# How a nanobody meets phosphoglycolate phosphatase: questions on CDR1, CDR2 and CDR3

The target is phosphoglycolate phosphatase from Desulfoplanes formicivorans.

Target sequence: MRGIIFDCDGVLFDSKEVNRRYYNALRCALGLPELSLAELEYAHMQTVSRALERIIPRDRMQEVHEVRKELSYKDYIPYLKPAEGLYALLDTLRSRGVRMAVNTNRLDTMEVILERFDLSMYFFPVITSARVVFPKPHPEGIHAILRAWKLGREEVRYIGDSKVDEITAIRAGVRFWAYGNEKLMAHRHIADFWTLKNELVREMA

Starting nanobody, the first incumbent, numbered sequentially like the target: QVQLQESGGGLVQAGGSLRLSCAASGSILNAESVTWYRQAPGKQREWVATMQILEGTAYASSVEGRFTLSRDNAKNTVYLQMNSLKPEDTAVYYCNLFKDYENYWGQGTQVTVSS

This is the structural model for those sequences.
Amino acid sequence: MRGIIFDCDGVLFDSKEVNRRYYNALRCALGLPELSLAELEYAHMQTVSRALERIIPRDRMQEVHEVRKELSYKDYIPYLKPAEGLYALLDTLRSRGVRMAVNTNRLDTMEVILERFDLSMYFFPVITSARVVFPKPHPEGIHAILRAWKLGREEVRYIGDSKVDEITAIRAGVRFWAYGNEKLMAHRHIADFWTLKNELVREMA
Amino acid sequence: QVQLQESGGGLVQAGGSLRLSCAASGSILNAESVTWYRQAPGKQREWVATMQILEGTAYASSVEGRFTLSRDNAKNTVYLQMNSLKPEDTAVYYCNLFKDYENYWGQGTQVTVSS
């Protein structure tokens, strides 16, 4: 193993507080009460499209697009929470010469996030949906990373938390490691990065 | 299942304008993103612009300031307004919609910019 590719949301960061604040800001702008805990849990577990269908009245969905223009997603970035043990894992991998990259469907906010959390020095390349023609679950992002690293698919692992990531890894022929989601078909299941770091140190020794 | 159809392409003189349309057979109100790509002869398809429901709109540096994304949700249509067109903008333009883990593609519309 000579390289690890990371998804961002649900892997590098827990975005639950960002989602809570942002979805409630949308609802507040529509004059709706804040979401219940059950609604928040549903919204966290689903795609944005399914979450919005649940939390915004169907006849008011157009208003979301107008209200969103007055909201700045960048104001919510500080509420992202780095994954437990992330920095310790990344420092260990860097010290062992393991290459690290990001493959995300985010756009230009990805660089802002990495910079804000002192993560920019760990990752090259950072593949956003702006850097590919076909975003995940298409394997183009993984192929671009393999070319940049001059590595084969067998030398690399892909860490993701969702079905999109599982499919992306399968299509690229890269071994998939599932983070925090036991329902995915994966070569390895990761509960947290403290545990993964300790396992990898032993395996690379 | 969503079907996409691009239209509005054609031949235009350098410095001119065109508006491309991407019409969807289903609702686009809550799609996670809508993206325009283009492919010039002999080149790989390249990203042009994306409208994301949460993170907003972004443009490739080659088109920023000249191209504008917009949407008409009642018609389930996304528009790409292309101003100050250059010969290097000549390409087939493709619309992509990402919704609920699925990518939907149109068949493309040709834009030709003559000097």

Every structure and every binding outcome described here comes from computation, not from a laboratory measurement.

## The three loops on the helical face

Trial 1. How does a variant with two mutations, Leu54 to Ile in CDR2 and Asp100 to Tyr in CDR3, fare compared with the incumbent? Leu54 touches the target's Tyr22 and Val48, and its backbone hydrogen-bonds to Tyr22. Asp100 forms a salt bridge with target Arg50 and a hydrogen bond to Thr47.

Result: It is predicted to fare about equally, so the incumbent stays. Ile54 keeps its contacts and adds target Tyr73. Tyr100 gives up the salt bridge but lies against Ser49, Arg50 and Glu53, with a hydrogen bond to Glu53. These gains and losses may roughly cancel.

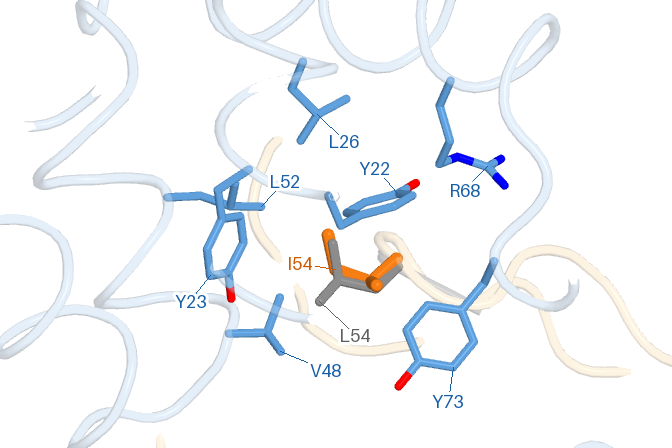
Close-up of Leu54 to Ile, with the old side chain gray, the new one orange and target residues including Tyr22, Val48 and Tyr73 blue. Throughout, dashed lines are the polar contacts of just the one model drawn; the discussion ignores those that don't recur across predictions.

Trial 2. Does the binder attach better after Leu29 to Asp in CDR1 and Ile53 to Val in CDR2? Leu29 rests on the target's Met61 and Gln62, and its backbone hydrogen-bonds to His65. Ile53 touches Val48, Leu52 and His65, with a backbone hydrogen bond to Arg68.

Result: No, it is predicted to attach far less well, and the incumbent stays. The model finds no dependable placement, so the new contacts are unknown. A likely factor is that Asp29 puts a charge where a greasy side chain met Met61; the two mutations are not separated.

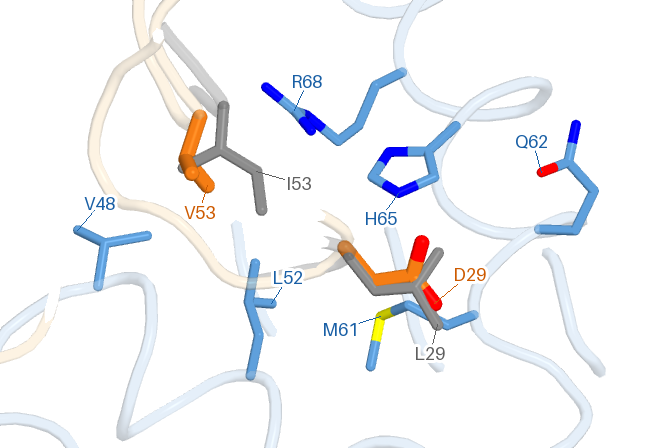
Close-up of Ile53 to Val and Leu29 to Asp, near target Val48, Leu52, Met61 and His65.

Trial 3. How do Glu32 to Lys in CDR1 and Tyr101 to Asn in CDR3 look for binding? The side chain of Glu32 hydrogen-bonds to target Thr47 and Ser49 and to the backbone of Val48 and Ser49. Tyr101 sits against Thr47 and Val164.

Result: Poor; predicted binding deteriorates greatly, and the incumbent stays. No reliable pose emerges. Lys32 reverses the charge, and Asn101 removes an aromatic ring, so either loop could have lost its hold.

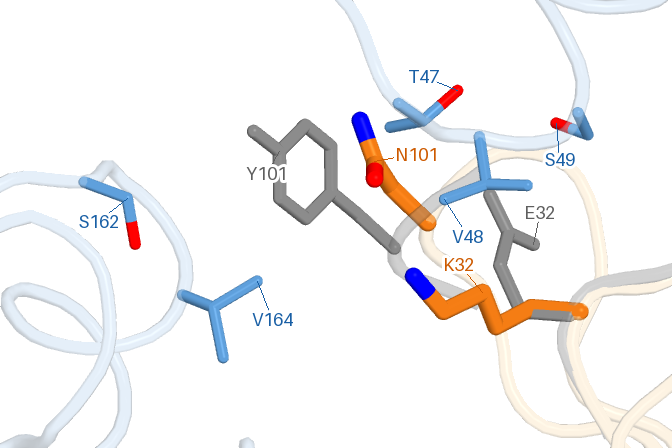
Close-up of Glu32 to Lys and Tyr101 to Asn, laid onto the earlier design's pose, near target Thr47, Ser49 and Val164.

Trial 4. How does the variant with Leu29 to Phe and Glu55 to Ile fare against the incumbent? Leu29 holds the same place by Met61, Gln62 and His65. Glu55, in CDR2, pairs its charge with target Arg106, hydrogen-bonds to Thr109 and touches Tyr73.

Result: It is expected to fare far worse, and the incumbent stays. The modelled pose is too uncertain to read. Ile55 has no charge to offer Arg106, which may contribute, but Phe29 cannot be ruled out as the cause.

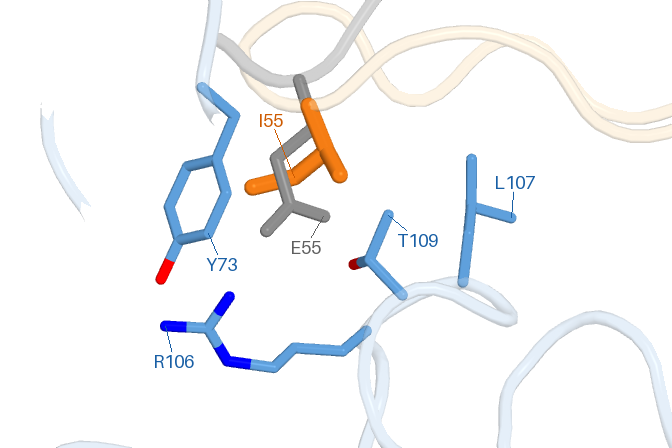
Close-up of Glu55 to Ile, near target Tyr73, Arg106 and Thr109.

Trial 5. With Leu29 to Asp and Leu54 to Gly, does the binder attach better than before? Leu29 contacts Met61 and Gln62 on the target, while Leu54 contacts Tyr22 and Val48.

Result: No, the prediction is that it attaches much less well, and the incumbent stays. Again the complex has no trustworthy arrangement. Both mutations remove a greasy side chain from a contact with the target, which probably weakens the fit.

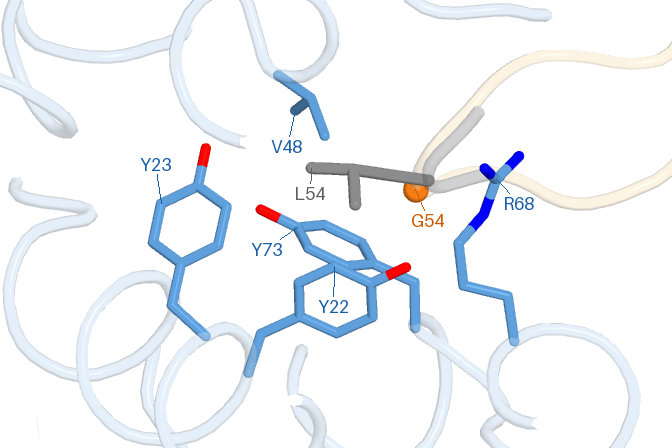
Close-up of Leu54 to Gly, near target Tyr22, Val48 and Tyr73.

## The loop side, around Leu107 and the prolines

Trial 6. How do Thr50 to Asp in CDR2 and Phe98 to His in CDR3 look for binding? Thr50 touches target Leu107, and Phe98 touches target Pro137.

Result: Poor; binding is predicted to fall sharply, and the incumbent stays. The new contacts cannot be determined. Asp50 would set a charge beside greasy Leu107, a plausible penalty, though His98 changes at the same time.

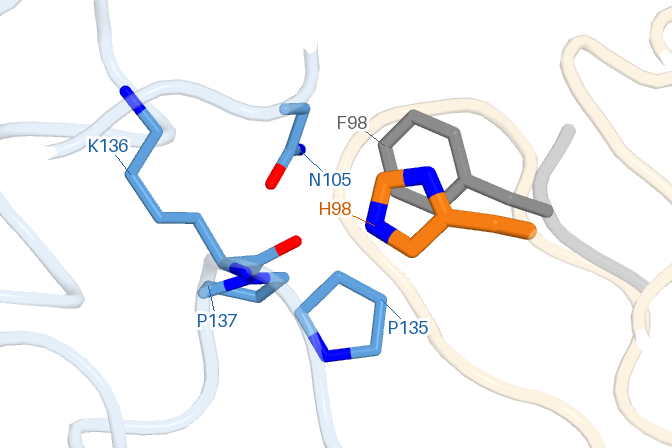
Close-up of Phe98 to His, laid onto the earlier design's pose, near target Asn105, Pro135 and Pro137.

Trial 7. How does the variant with Leu54 to Ile and Ala58 to Pro, both in CDR2, fare compared with the incumbent? Leu54 contacts Tyr22 and Val48. Ala58 comes only marginally near target Leu107.

Result: It is predicted to fare far better and becomes the new incumbent. Ile54 adds contact with Tyr73 and a backbone hydrogen bond to Arg68, while Pro58 now meets Leu107 and Asp108. Nearby, Gln52 exchanges a hydrogen bond to the backbone of Asn105 for one to Asp108. The larger greasy surface of Pro58 may help, but Ile54 arrives with it, so neither earns sole credit.

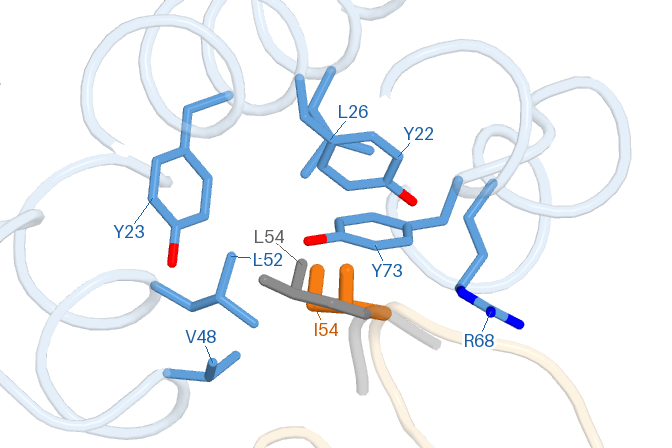
Close-up of Leu54 to Ile, near target Tyr22, Val48, Arg68 and Tyr73.

## CDR1 and CDR3 around Ser49 and Glu53

Trial 8. Does the binder attach better after Ala31 to Val and Glu32 to Asp, both in CDR1? Ala31 has no steady contact with the target. Glu32 hydrogen-bonds to Thr47 and to the backbone of Val48 and Ser49.

Result: Yes, it is predicted to attach better, and it becomes the new incumbent. Asp32 keeps the bonds to the target's backbone and adds one to the Ser49 side chain, while losing Thr47. Val31 makes only slight contact with Ser49. Elsewhere, the binder's Lys99 gains a salt bridge with Glu53, though Asn30 loses its contact there. Keeping the acid at position 32 probably matters.

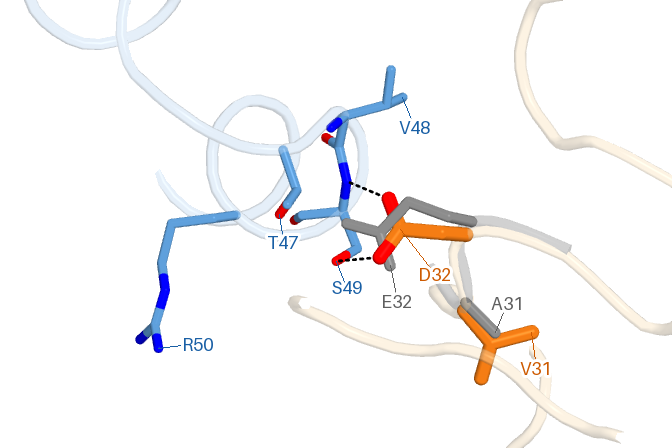
Close-up of Glu32 to Asp and Ala31 to Val, near target Thr47, Val48 and Ser49.

Trial 9. How do Asn30 to Ser in CDR1 and Ile54 to Val in CDR2 look for binding? Asn30 hydrogen-bonds to the backbone of target Ser49 and touches Met61. Ile54 lies against Tyr22, Val48 and Tyr73.

Result: Poor; predicted binding drops by a large margin, and the incumbent stays. The model commits to no pose. Both new side chains are smaller and may fill their places less well, but that hardly explains so large a fall.

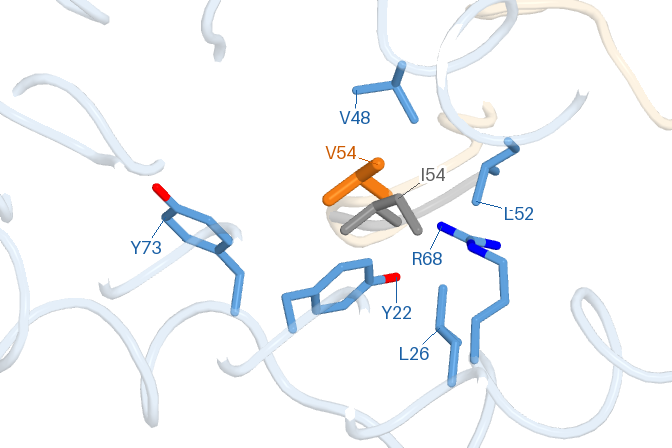
Close-up of Ile54 to Val, near target Tyr22, Val48 and Tyr73.

Trial 10. How does the variant with Asn30 to His and Lys99 to Thr fare against the incumbent? Asn30 is bonded to the backbone of Ser49, and Lys99, in CDR3, forms the salt bridge with target Glu53.

Result: It is computed to fare far worse, and the incumbent stays. Its placement is unresolved. Thr99 is short and uncharged, so it probably cannot replace lysine's link to Glu53; the part played by His30 is unclear.

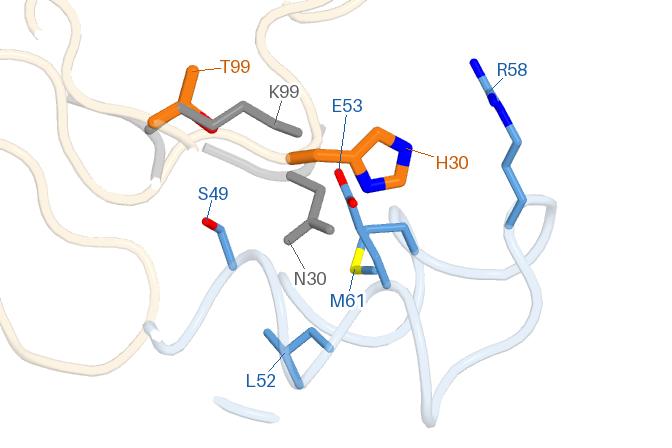
Close-up of Asn30 to His and Lys99 to Thr, near target Ser49, Glu53 and Met61.

Trial 11. With Asp100 to Leu and Tyr101 to Val, both in CDR3, does the binder attach better? Asp100 pairs with target Arg50 and hydrogen-bonds to Thr47. Tyr101 touches Thr47, Pro137 and Val164.

Result: No, it is predicted to attach far less well, and the incumbent stays. No clear pose is available. Leu100 cannot form polar links to Arg50 or Thr47, a likely handicap. Yet Tyr100 did without the salt bridge in Trial 1, so its loss need not be the whole story.

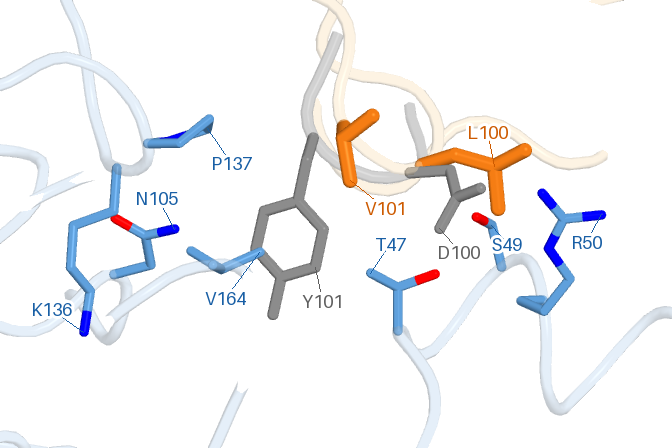
Close-up of Tyr101 to Val and Asp100 to Leu, laid onto the earlier design's pose, near target Thr47, Arg50 and Val164.

Trial 12. How do Phe98 to Met and Lys99 to Tyr look for binding? Phe98 rests on target Pro135, and Lys99 holds its salt bridge with Glu53.

Result: Promising; predicted binding improves, and this variant becomes the new incumbent. Tyr99 lies against Ser49, Arg50 and Glu53 and hydrogen-bonds to the last two. Met98 makes only a faint contact with Pro135. The broad, partly polar side chain of Tyr99 plausibly suits this mixed surface, although the trial does not isolate it.

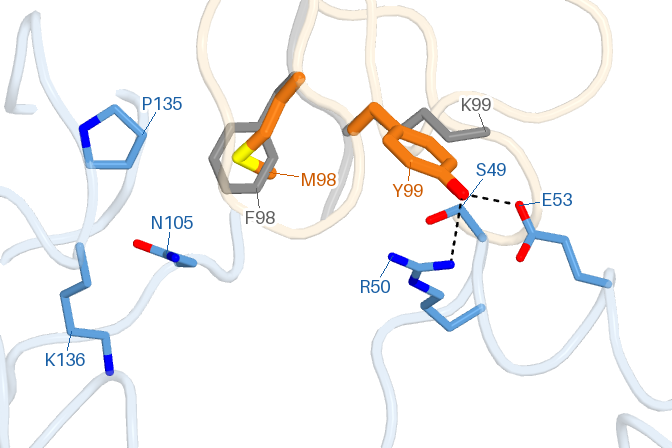
Close-up of Lys99 to Tyr and Phe98 to Met, near target Ser49, Arg50, Glu53 and Pro135.

## The charged rim at Arg106 and Asp108

Trial 13. How does the variant with Glu55 to Arg and Pro58 to Asp, both in CDR2, fare compared with the incumbent? Glu55 pairs with target Arg106 and hydrogen-bonds to Thr109. Pro58 covers Leu107 and Asp108.

Result: It is predicted to fare worse, and the incumbent stays. Arg55 still touches Tyr73 but now sits near Arg106 with the same charge, and Asp58 keeps only Leu107. Repulsion between the two arginines is a likely contributor.

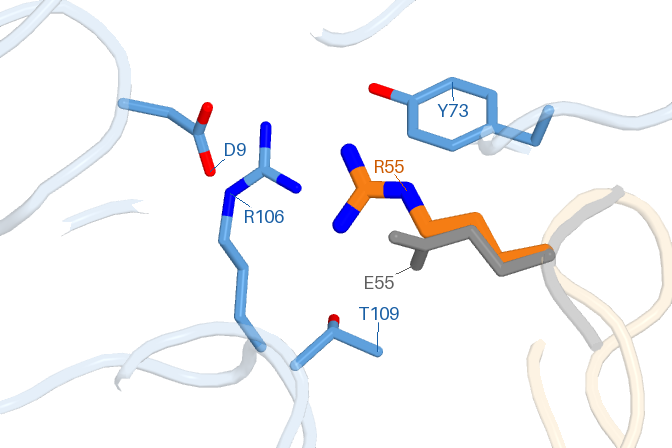
Close-up of Glu55 to Arg, near target Tyr73, Arg106 and Thr109.

Trial 14. Does the binder attach better after Asn30 to Ile and Pro58 to Arg? Asn30 hydrogen-bonds to the Ser49 backbone, and Pro58 covers Leu107 and Asp108.

Result: No, it is predicted to attach less well, and the incumbent stays. Arg58 gains a salt bridge with target Asp108 but lies near Lys74, which has the same charge. Ile30 gathers greasy contacts with Leu52 and Met61 yet loses the hydrogen bond, and Leu29 loses its backbone bond to His65. The lost hydrogen bonds may outweigh the added contacts.

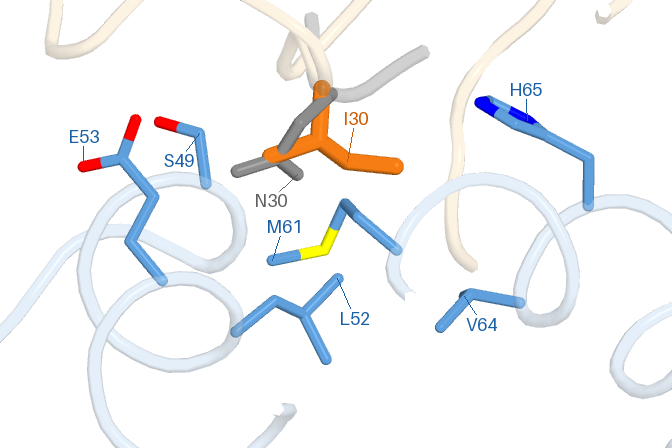
Close-up of Asn30 to Ile, near target Ser49, Leu52, Met61 and His65.

## All three loops again

Trial 15. How do Asp100 to Trp and Tyr101 to Trp, side by side in CDR3, look for binding? Asp100 pairs with target Arg50 and bonds to Thr47, while Tyr101 touches Thr47 and Val164.

Result: Poor; a large loss of binding is predicted, and the incumbent stays. The model offers no firm pose. Two bulky side chains may be hard to fit here, and Trp100 carries no charge for Arg50.

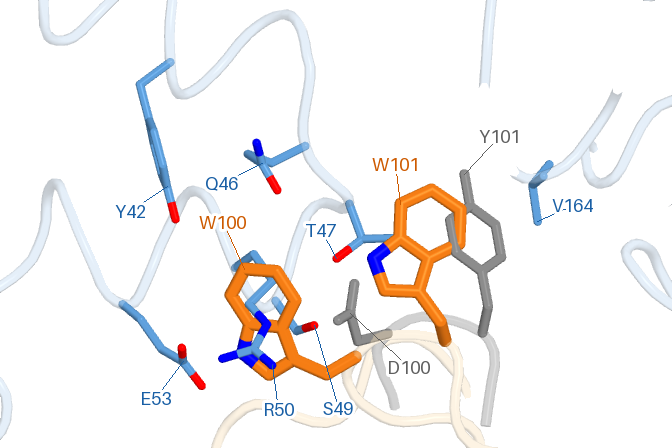
Close-up of Tyr101 to Trp and Asp100 to Trp, laid onto the earlier design's pose, near target Thr47, Arg50 and Val164.

Trial 16. How does the variant with Asp32 to Leu and Glu55 to Thr fare against the incumbent? Asp32 hydrogen-bonds to Ser49 and to the backbone of Val48 and Ser49. Glu55 pairs with Arg106 and bonds to Thr109.

Result: It is predicted to fare far worse, and the incumbent stays. Its contacts cannot be read with confidence. Each mutation removes an acid from a polar contact, which probably hurts, in shares that remain unknown.

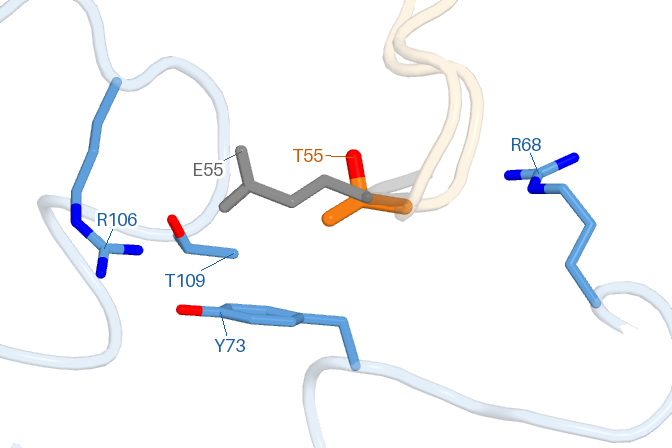
Close-up of Glu55 to Thr, laid onto the earlier design's pose, near target Tyr73, Arg106 and Thr109.

Trial 17. With Leu29 to Phe and Ile54 to Phe, does the binder attach better than before? Leu29 touches Gln62 and its backbone bonds to His65. Ile54 lies among Tyr22, Tyr23, Val48 and Tyr73.

Result: No, it is predicted to attach far less well, and the incumbent stays. Here a pose is available: Phe29 keeps its contacts, and Phe54 loses only Tyr23. Such small changes do not explain so large a drop.

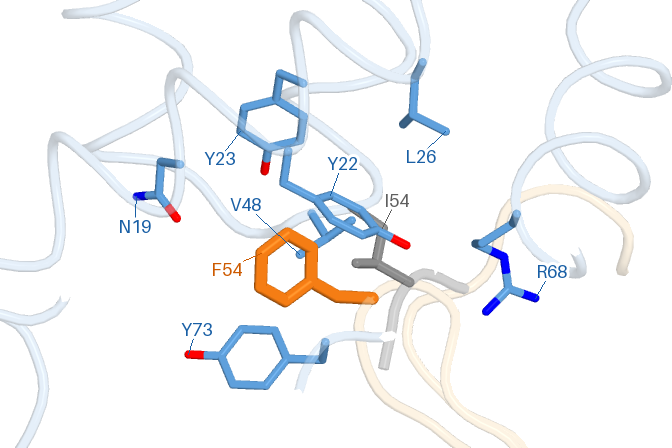
Close-up of Ile54 to Phe, near target Tyr22, Tyr23, Val48 and Tyr73.

Trial 18. How do Asp32 to Ser and Tyr99 to Ser look for binding? Asp32 holds Ser49 and the nearby backbone, while Tyr99 touches Ser49, Arg50 and Glu53, with hydrogen bonds to the last two.

Result: Poor; predicted binding collapses, and the incumbent stays. No settled pose appears. Serine is small and uncharged, so it probably cannot replace either the acid or the broad aromatic side chain.

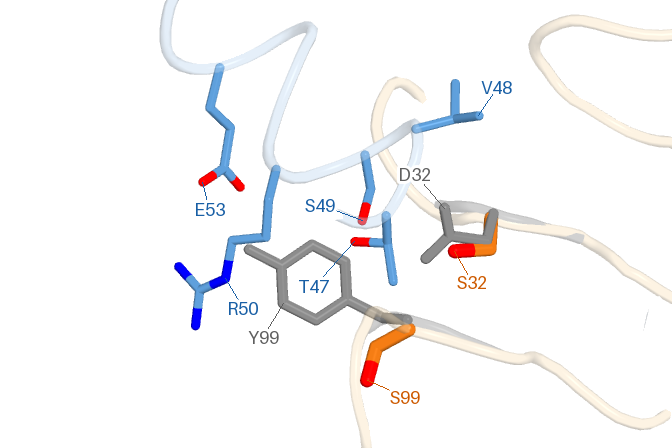
Close-up of Tyr99 to Ser and Asp32 to Ser, laid onto the earlier design's pose, near target Ser49, Arg50 and Glu53.

## The best design and what the target wants

The overall best is the variant from Trial 12, predicted to bind far better than the start. It carries Ala31 to Val, Glu32 to Asp, Leu54 to Ile, Ala58 to Pro, Phe98 to Met and Lys99 to Tyr.

Best design: QVQLQESGGGLVQAGGSLRLSCAASGSILNVDSVTWYRQAPGKQREWVATMQIIEGTPYASSVEGRFTLSRDNAKNTVYLQMNSLKPEDTAVYYCNLMYDYENYWGQGTQVTVSS

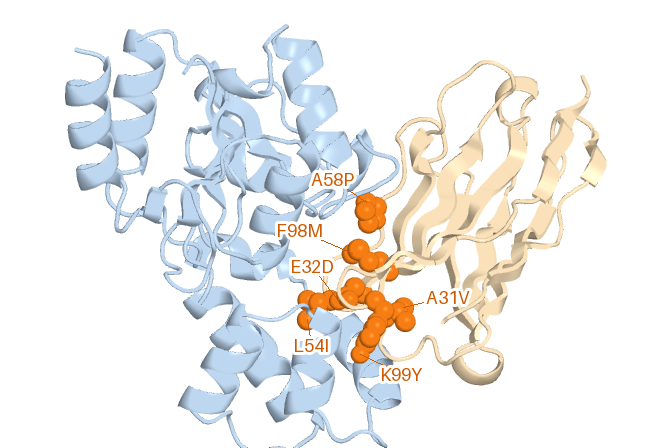
The whole final complex, with the target pale blue, the binder pale orange and the side chains that differ from the start as orange spheres.

Every trial pairs two mutations, so these lessons are what the predictions favor, not proven effects of single residues.

In CDR1, position 32 favors an acid facing Ser49: Glu and Asp both serve, while variants with Lys, Leu or Ser do badly. Asn30 and Leu29 are best left alone, since every variant that changes either one loses predicted binding.

In CDR2, position 54 favors a mid-sized greasy side chain, Leu or Ile, among Tyr22, Val48 and Tyr73; variants with Gly, Val or Phe fall far behind. Position 55 favors Glu, facing Arg106 and Thr109, and a positive charge there is best avoided. Pro58 suits Leu107 and Asp108 better than Asp or Arg appears to.

In CDR3, position 99 favors Tyr, which reaches both Arg50 and Glu53; short Thr and Ser are poor choices. Asp100 is a sound partner for Arg50, and Tyr is a possible alternative, but Leu and Trp look unfavorable. Tyr101 should stay, as variants with Asn, Val or Trp all fail to hold a predicted pose.